Side-chain choices for a minibinder against a SlyX homolog

The target, a protein SlyX homolog from unclassified Planctomycetaceae: MENERLVGLETKLAFQEQISDQLSDVLRDQQSQLDTLKQSLSRLTARLGQFEKTGASDPLPDEKPPHY

The starting minibinder, 94 residues long: SLEGIEEALELIRRARAALDRGDIDEAISLVERASESAGLSQLLELAGTFRELYEGIKKLGDPDLRREAADRIGQLIDAVESQAKTAEAVERAN

The predicted pose of the binder on its target:
């Protein structure tokens, strides 16, 4: 009787530990996914900044003809 | 709450449909609402950053930047769905 209650509790604890380990793996993978997405967003932000400094803000040669 | 998580998953389904139609504005708005409903604060902040970035991309009208924005919001949709499903599993286990 005492041993049966202890084995039951140990079994529940082992199952909870397994679920906790699986959750930890999932959370680590999700953090990696977030980090990758943040890096991709940072690159896109930098590219938008380049357009504002060089491409989008400068008129085409026919609008500012320094050679004419 | 489980109710907020379930609402978030429905909003994500709508966000994918919006993205499939090319409606990036609607997709971003739905992802923000999904993140808020599921209590995913990091993703909510990232979605807000995406909205501001996309407003800038719209002003430029560059098709390559628009395609990249669509790819990134698709990744954000995947992230919200994954975390909402994890939160759902955790809620149901308790």
């Amino acid at each position: 009787m005492e041993n049966e209650r202890l084995v039951g509790l140990e079994t529940k604890l082992a199952f909870q530990e397994q679920i906790s380990d699986q959750l930890s793996d999932v959370l680590r993978d999700q953090q990696s996914q977030l980090d990758t997405l943040k890096q991709s967003l940072s690159r896109l932000t930098a590219r938008l900044g380049q357009f504002e400094k060089t491409g989008a803000s400068d008129p085409l040669p026919d609008e500012k003809p320094p050679h004419y | 709450s489980l109710e907020g998580i379930e609402e978030a998953l429905e909003l994500i389904r709508r966000a994918r449909a919006a993205l499939d139609r090319g409606d990036i504005d609607e997709a971003i708005s739905l992802v923000e609402r999904a993140s808020e409903s599921a209590g995913l604060s990091q993703l909510l902040e990232l979605a807000g950053t995406f909205r501001e970035l996309y407003e800038g991309i719209k002003k430029l009208g560059d098709p390559d930047l628009r395609r990249e924005a669509a790819d990134r919001i698709g990744q954000l949709i995947d992230a919200v769905e994954s975390q909402a499903k994890t939160a759902e599993a955790v809620e149901r286990a308790n």

The site is a helical stretch of the target, where L34, L37, L41, L44 and L48 form a hydrophobic stripe bordered by polar residues such as Q30, K38 and R47. The binder lays its third and fourth helices along it. All structures and binding outcomes here are computed predictions, not measurements. Each round mutates the best design so far, the incumbent, and is judged against it.

Round 1. F50I makes the modelled interaction stronger. This helix 3 position rests against target L41 with either side chain, while binder V90 loses its contact with target L23. The contacts don't explain the gain, though the aromatic ring may be too bulky for this spot. F50I is carried forward.

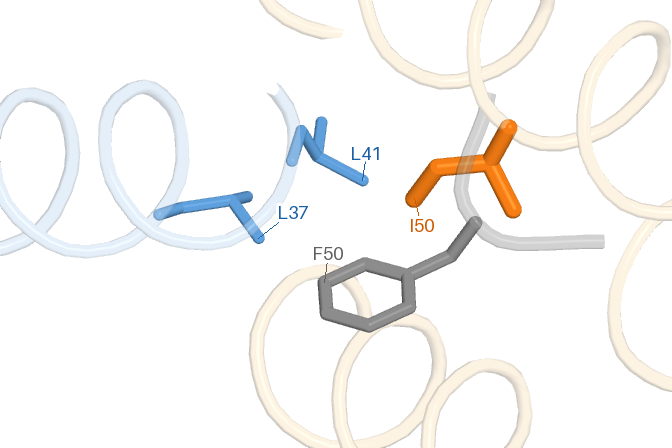
F50I beside target L37 and L41, with the old side chain in gray, the new one in orange and the target's residues in blue. Throughout, dashed lines are the polar contacts of just the one model drawn; the text counts only contacts that most of the models share.

Round 2. With L60Y+E68I, predicted affinity is lower. On helix 3, the tyrosine keeps the leucine's contacts with target L48 and F51 and also reaches E52. On helix 4, the isoleucine meets target L44 as the glutamate did. Elsewhere, binder I57 gains target L48 and binder Q75 loses target L37. Removing a negative charge near target R47 may be the cost, but the two mutations can't be separated here. Neither is kept.

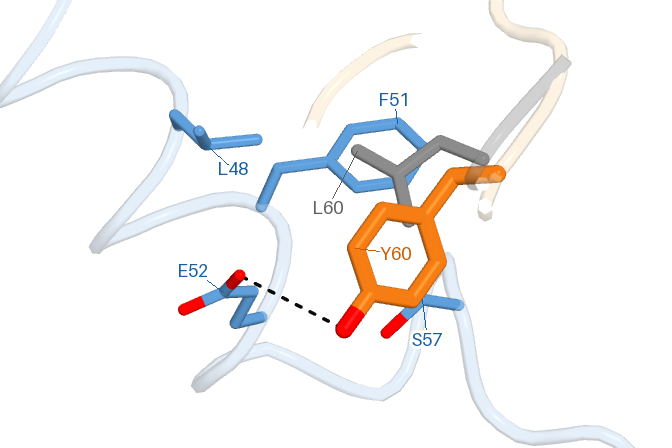
L60Y with target L48, F51, E52 and S57.

Round 3. L46I+I50F weakens the modelled interaction, so the incumbent stays. Both helix 3 positions keep their partners, target K38 for position 46 and target L41 for position 50. Binder Q42 gains a hydrogen bond to target K38, and binder R72 comes away from target L41. Undoing round 1 could account for the decline, which leaves the effect of L46I uncertain.

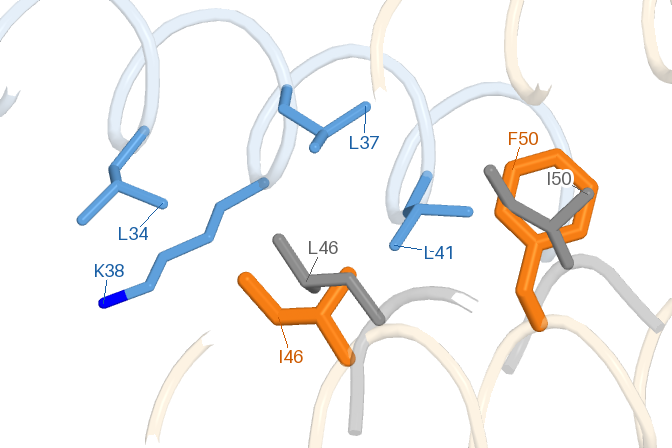
L46I and I50F facing target L34, L37, K38 and L41.

Round 4. Predicted affinity is far lower for L53K+Q83L, and the pair is dropped. In the incumbent, L53 on helix 3 sits among target L44, T45 and L48, while Q83 on helix 4 lies against target Q30. The variant can't be placed reliably, so there are no new contacts to read. Putting a charged lysine on the leucine stripe is a plausible cause, since burying a charge is costly, but Q83L may contribute.

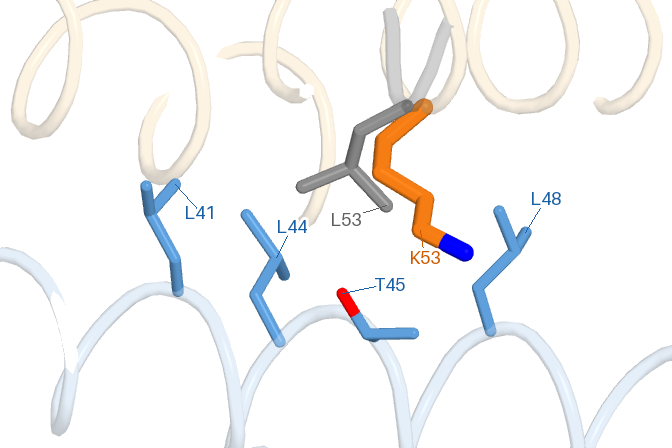
L53K near target L41, L44, T45 and L48, with the variant laid onto the earlier design's pose.

Round 5. E68W makes the modelled interaction much weaker. The incumbent's glutamate leans on target L44, whereas the tryptophan variant has no trustworthy bound arrangement. The large indole may not fit, and the mutation also removes the carboxylate that pairs with target R47 in the starting model. The binder keeps E68.

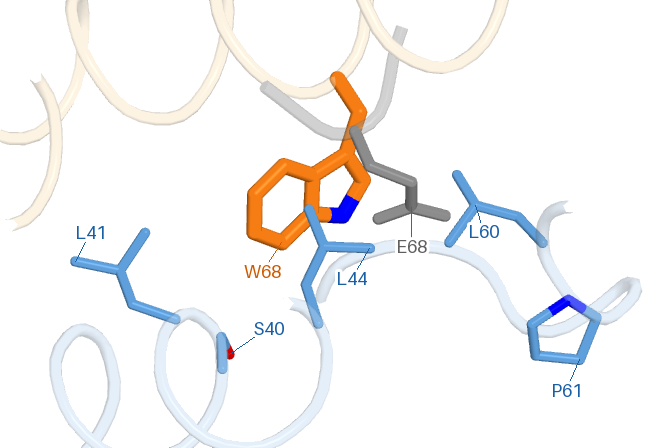
E68W with target S40, L41, L44, L60 and P61.

Round 6. L53K+A79E lowers predicted affinity and is set aside. Before the change, binder L53 touches target L44, T45 and L48, and binder A79 on helix 4 touches target Q33. Afterwards, the binder's placement is too uncertain to interpret. Both variants containing L53K fare poorly, which suggests that this position should stay nonpolar, although neither tests the lysine alone.

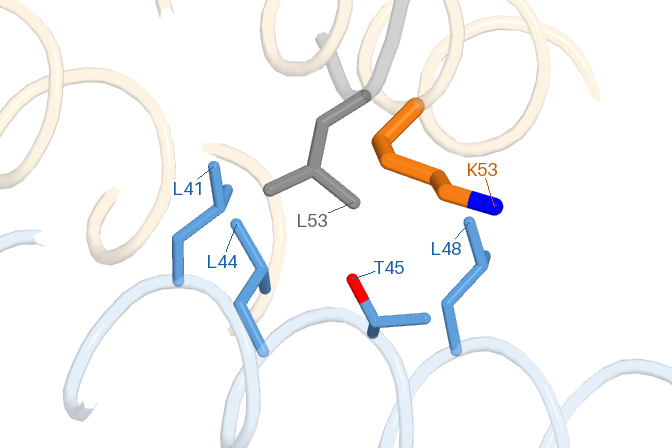
L53K among target L41, L44, T45 and L48.

Round 7. The modelled interaction gets weaker with L46F. The leucine lies against target K38, and the phenylalanine spreads across target L34, L37, K38 and L41. Touching more residues need not mean fitting better: a rigid ring could crowd the helices where a leucine sits comfortably. L46 stays in the binder.

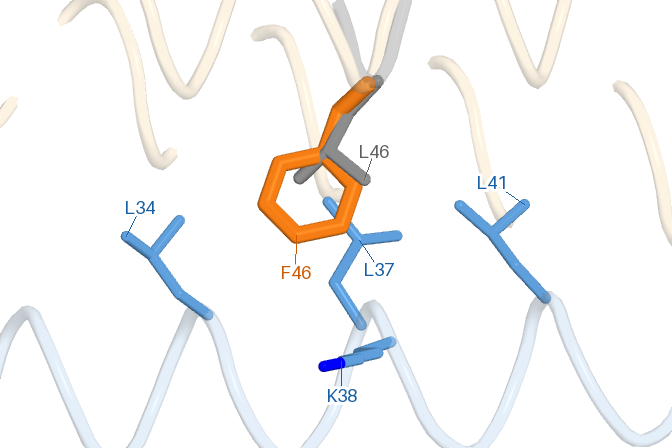
L46F against target L34, L37, K38 and L41.

Round 8. S82E leaves predicted affinity about the same. The serine, on helix 4, hydrogen bonds with target Q30, including through backbone. The glutamate only grazes target Q30 and Q33, while binder Q42 picks up target L34. Either the serine's bonds add little over what water could supply, or the new contact offsets their loss. The incumbent is unchanged.

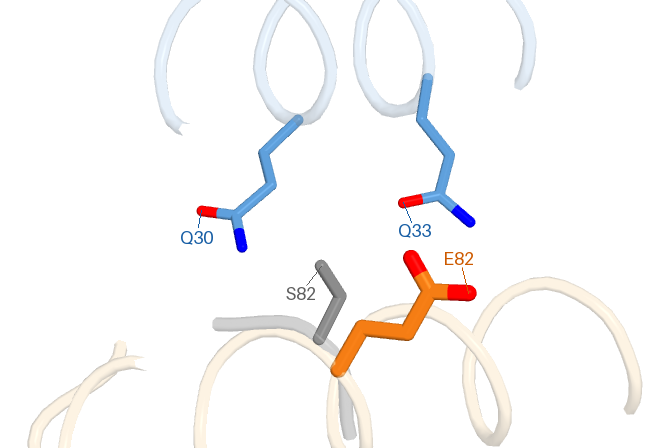
S82E next to target Q30 and Q33.

Round 9. With I50A, the modelled interaction holds roughly steady. Alanine hardly reaches target L41, which the isoleucine contacts directly. Binder Q42 gains a hydrogen bond to target K38, and binder Q75 loses target L37. Since so small a side chain does about as well, the gain in round 1 probably comes more from removing phenylalanine than from adding isoleucine. The incumbent retains I50.

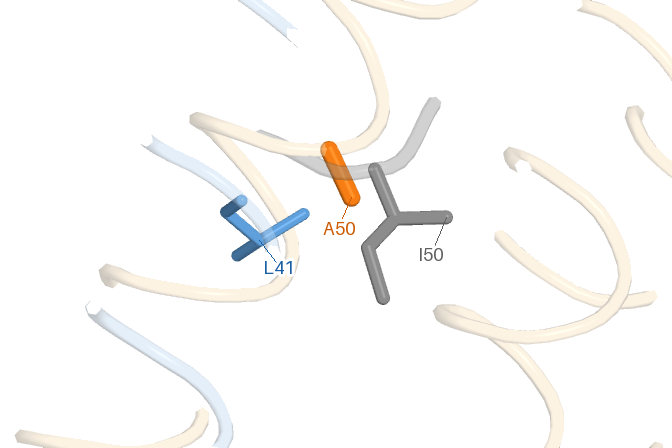
I50A opposite target L41.

Round 10. Predicted affinity drops with E68L, which is not kept. The leucine holds on to target L44 and adds the target's own L60, but binder L65 loses target R47. Every hydrophobic replacement at position 68 so far, alone or paired, has done worse. A reasonable inference is that an acid suits the neighbourhood of target R47, even though the incumbent shows no steady salt bridge there.

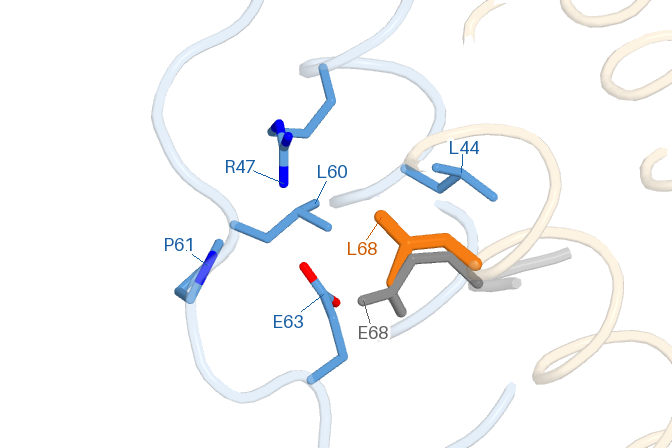
E68L with target L44, R47, L60, P61 and E63.

Round 11. L43P raises predicted affinity. Proline rests on target L34 just as leucine did, and the visible difference is next door: binder Q42 now hydrogen bonds to target Q31 and K38 and lies against L34. Proline usually disrupts the middle of a helix but is often tolerated near its beginning. Here, early in helix 3, it may set the backbone so that its neighbour faces the target. The incumbent becomes L43P+F50I.

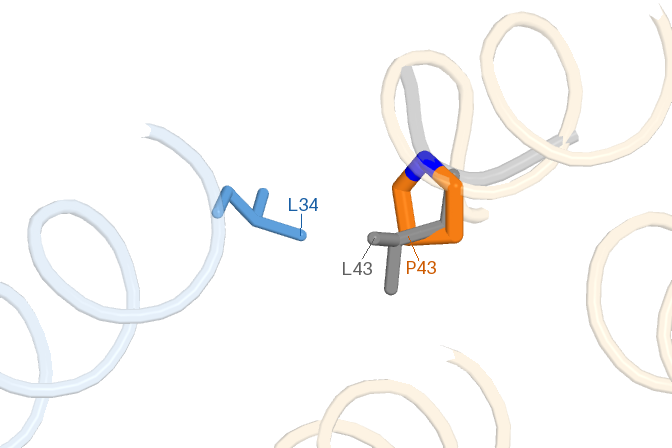
L43P beside target L34.

Round 12. Q42R+L53V makes no clear difference to the modelled interaction. Arginine keeps the glutamine's contacts with target Q31 and L34, and trades the hydrogen bond to K38 for a salt bridge with D35. The shorter valine retains target L44 but loses T45. Binder L46 and T49 gain target L34 and L41, respectively. The mutations could each be neutral or could cancel, and neither is carried forward.

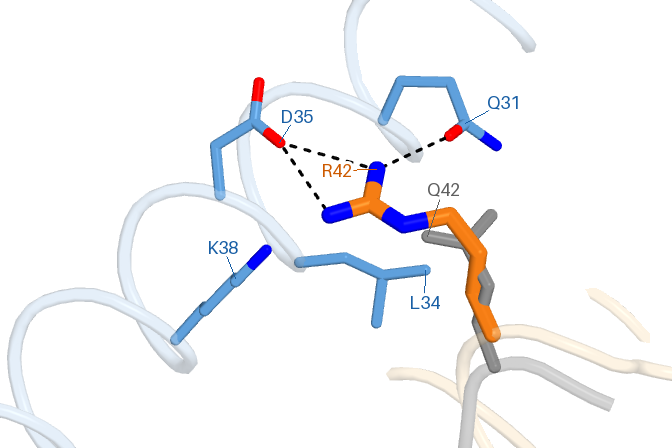
Q42R with target Q31, L34, D35 and K38.

Round 13. Predicted affinity is essentially unchanged by R72H. On helix 4, histidine covers target L37, S40 and L41 as arginine does, and adds a hydrogen bond to S40. This suggests that covering the patch matters more than carrying a full positive charge. The binder stays with R72.

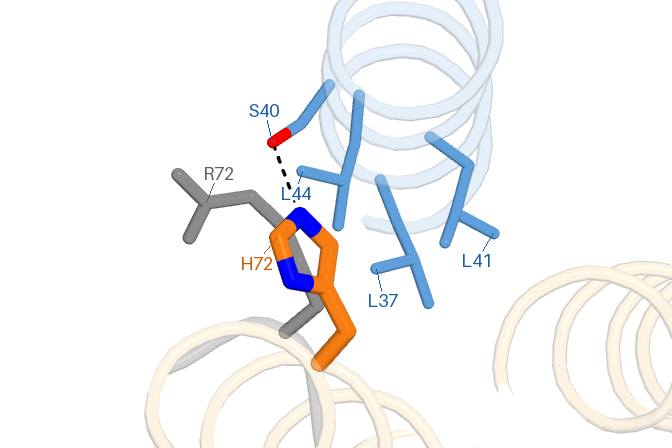
R72H near target L37, S40, L41 and L44.

Round 14. L46G sharply weakens the modelled interaction and is discarded. The incumbent's leucine lies across target L37 and K38, and without it no dependable complex emerges. Glycine both removes that hydrophobic surface and makes a helix less stable, so either effect could be responsible.

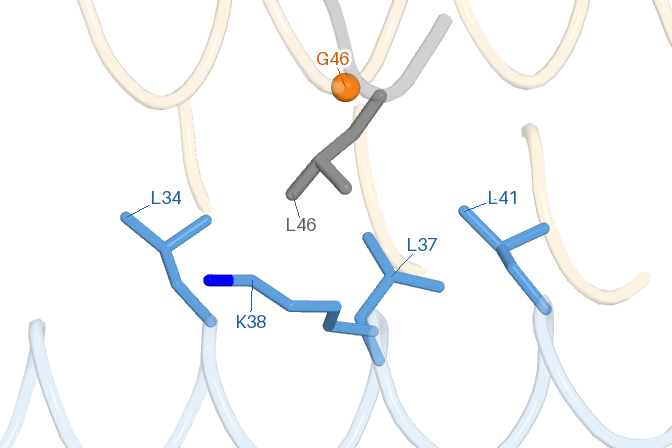
L46G facing target L34, L37, K38 and L41.

Round 15. Q42R+G74R comes out about level with the incumbent in predicted affinity. Binder R42 again keeps target Q31 and L34 and swaps the K38 hydrogen bond for a D35 salt bridge, with the same added contacts for binder L46 and T49 as in round 12. Position 74, on helix 4, has no consistent target contact before or after. The two rounds together suggest that the salt bridge is a roughly even trade. The incumbent stands.

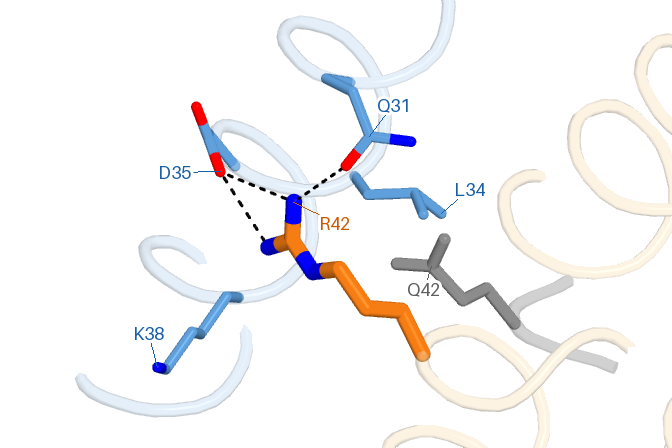
Q42R alongside target Q31, L34, D35 and K38.

Round 16. For Q42L+L46Q, the modelled interaction is weaker. Leucine at 42 still touches target L34 but can't form the hydrogen bonds to Q31 and K38. Glutamine at 46 keeps target L37, exchanges K38 for L41 and hydrogen bonds to the backbone of L34. Binder T49 also gains target L41. The pair puts a nonpolar group at the polar rim and an amide on the leucine stripe, and either mismatch might explain the loss. Both are dropped.

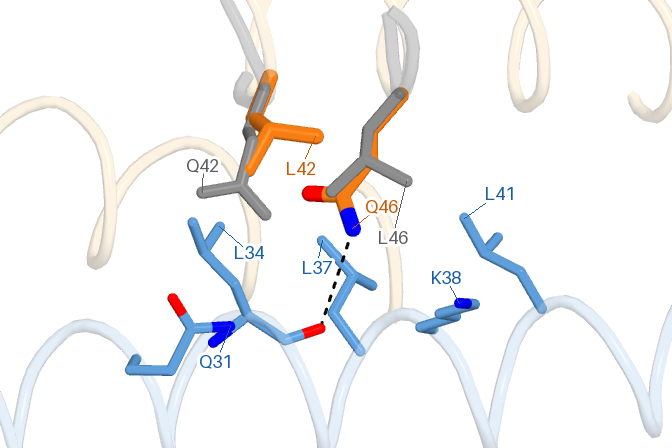
Q42L and L46Q with target Q31, L34, L37, K38 and L41.

Round 17. G56R+A79I gives higher predicted affinity. On helix 3, the glycine scarcely meets target L48, whereas arginine lies along it and forms a salt bridge with E52. On helix 4, isoleucine extends the alanine's contact with target Q33 to L34 and L37. Binder T49 and I57 gain target L41 and L48, respectively, while binder L60 and R72 stop packing against target L48 and S40. Both mutations look chemically well matched, but their shares of the gain are unknown. Both join the incumbent.

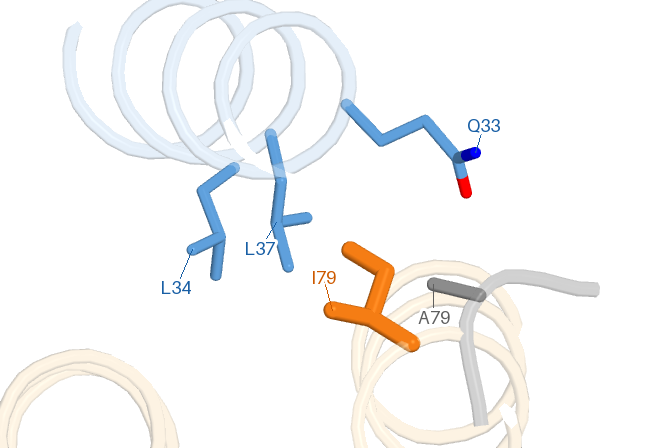
A79I against target Q33, L34 and L37.

Round 18. The modelled interaction is much the same with D64M. Neither aspartate nor methionine at this helix 4 position makes lasting contact with the target, which fits the lack of effect. The mutation is not kept.

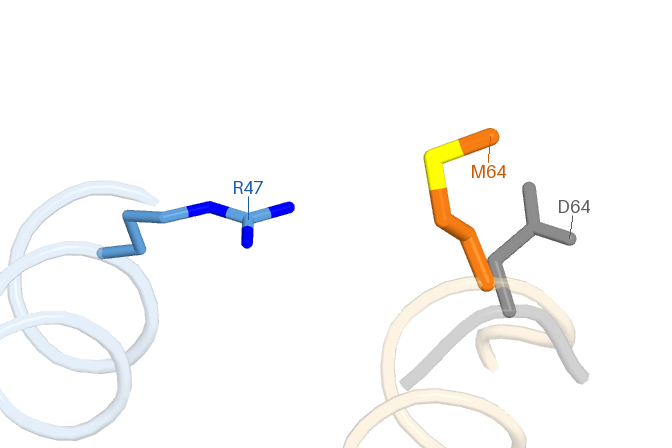
D64M shown with target R47.

The best design overall carries L43P+F50I+G56R+A79I. Its predicted affinity is far higher than that of the start, and its interface is modelled with confidence.

Its sequence: SLEGIEEALELIRRARAALDRGDIDEAISLVERASESAGLSQPLELAGTIRELYERIKKLGDPDLRREAADRIGQLIDIVESQAKTAEAVERAN

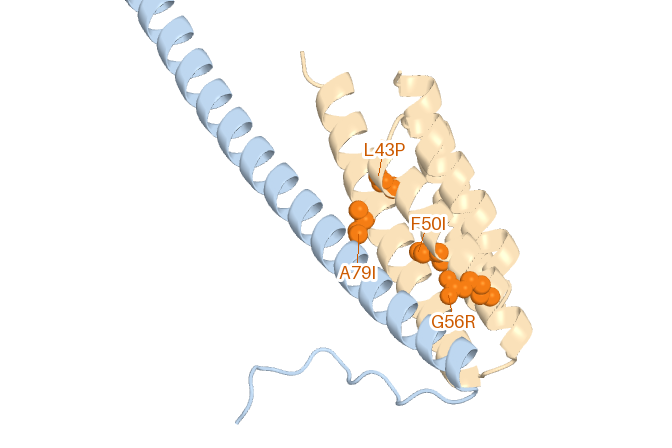
The whole final complex, with the target in pale blue, the binder in pale orange and the side chains that differ from the start as orange spheres.

What the predictions favor against this target is mostly medium-sized aliphatic side chains along its leucine stripe. Binder position 46, over target L37, K38 and L41, does best with leucine. Position 50, facing target L41, accepts isoleucine or alanine, and position 53 appears to suit leucine or valine. In the best design, binder I79 covers target Q33, L34 and L37, and binder I57, L60 and L65 cover the end of the site at target L48 and F51. Proline is favored over leucine at binder position 43, beside target L34.

Along the rim, the predictions favor polar side chains with matching partners: glutamine or arginine at binder position 42 for target Q31, glutamate at 68 for target R47 and, tested only together with A79I, arginine at 56 for target E52. Binder positions 64, 72, 74 and 82 tolerate the replacements tried. The changes to avoid are phenylalanine at 46 or 50, glycine at 46, hydrophobic residues at 68 and, probably, lysine at 53.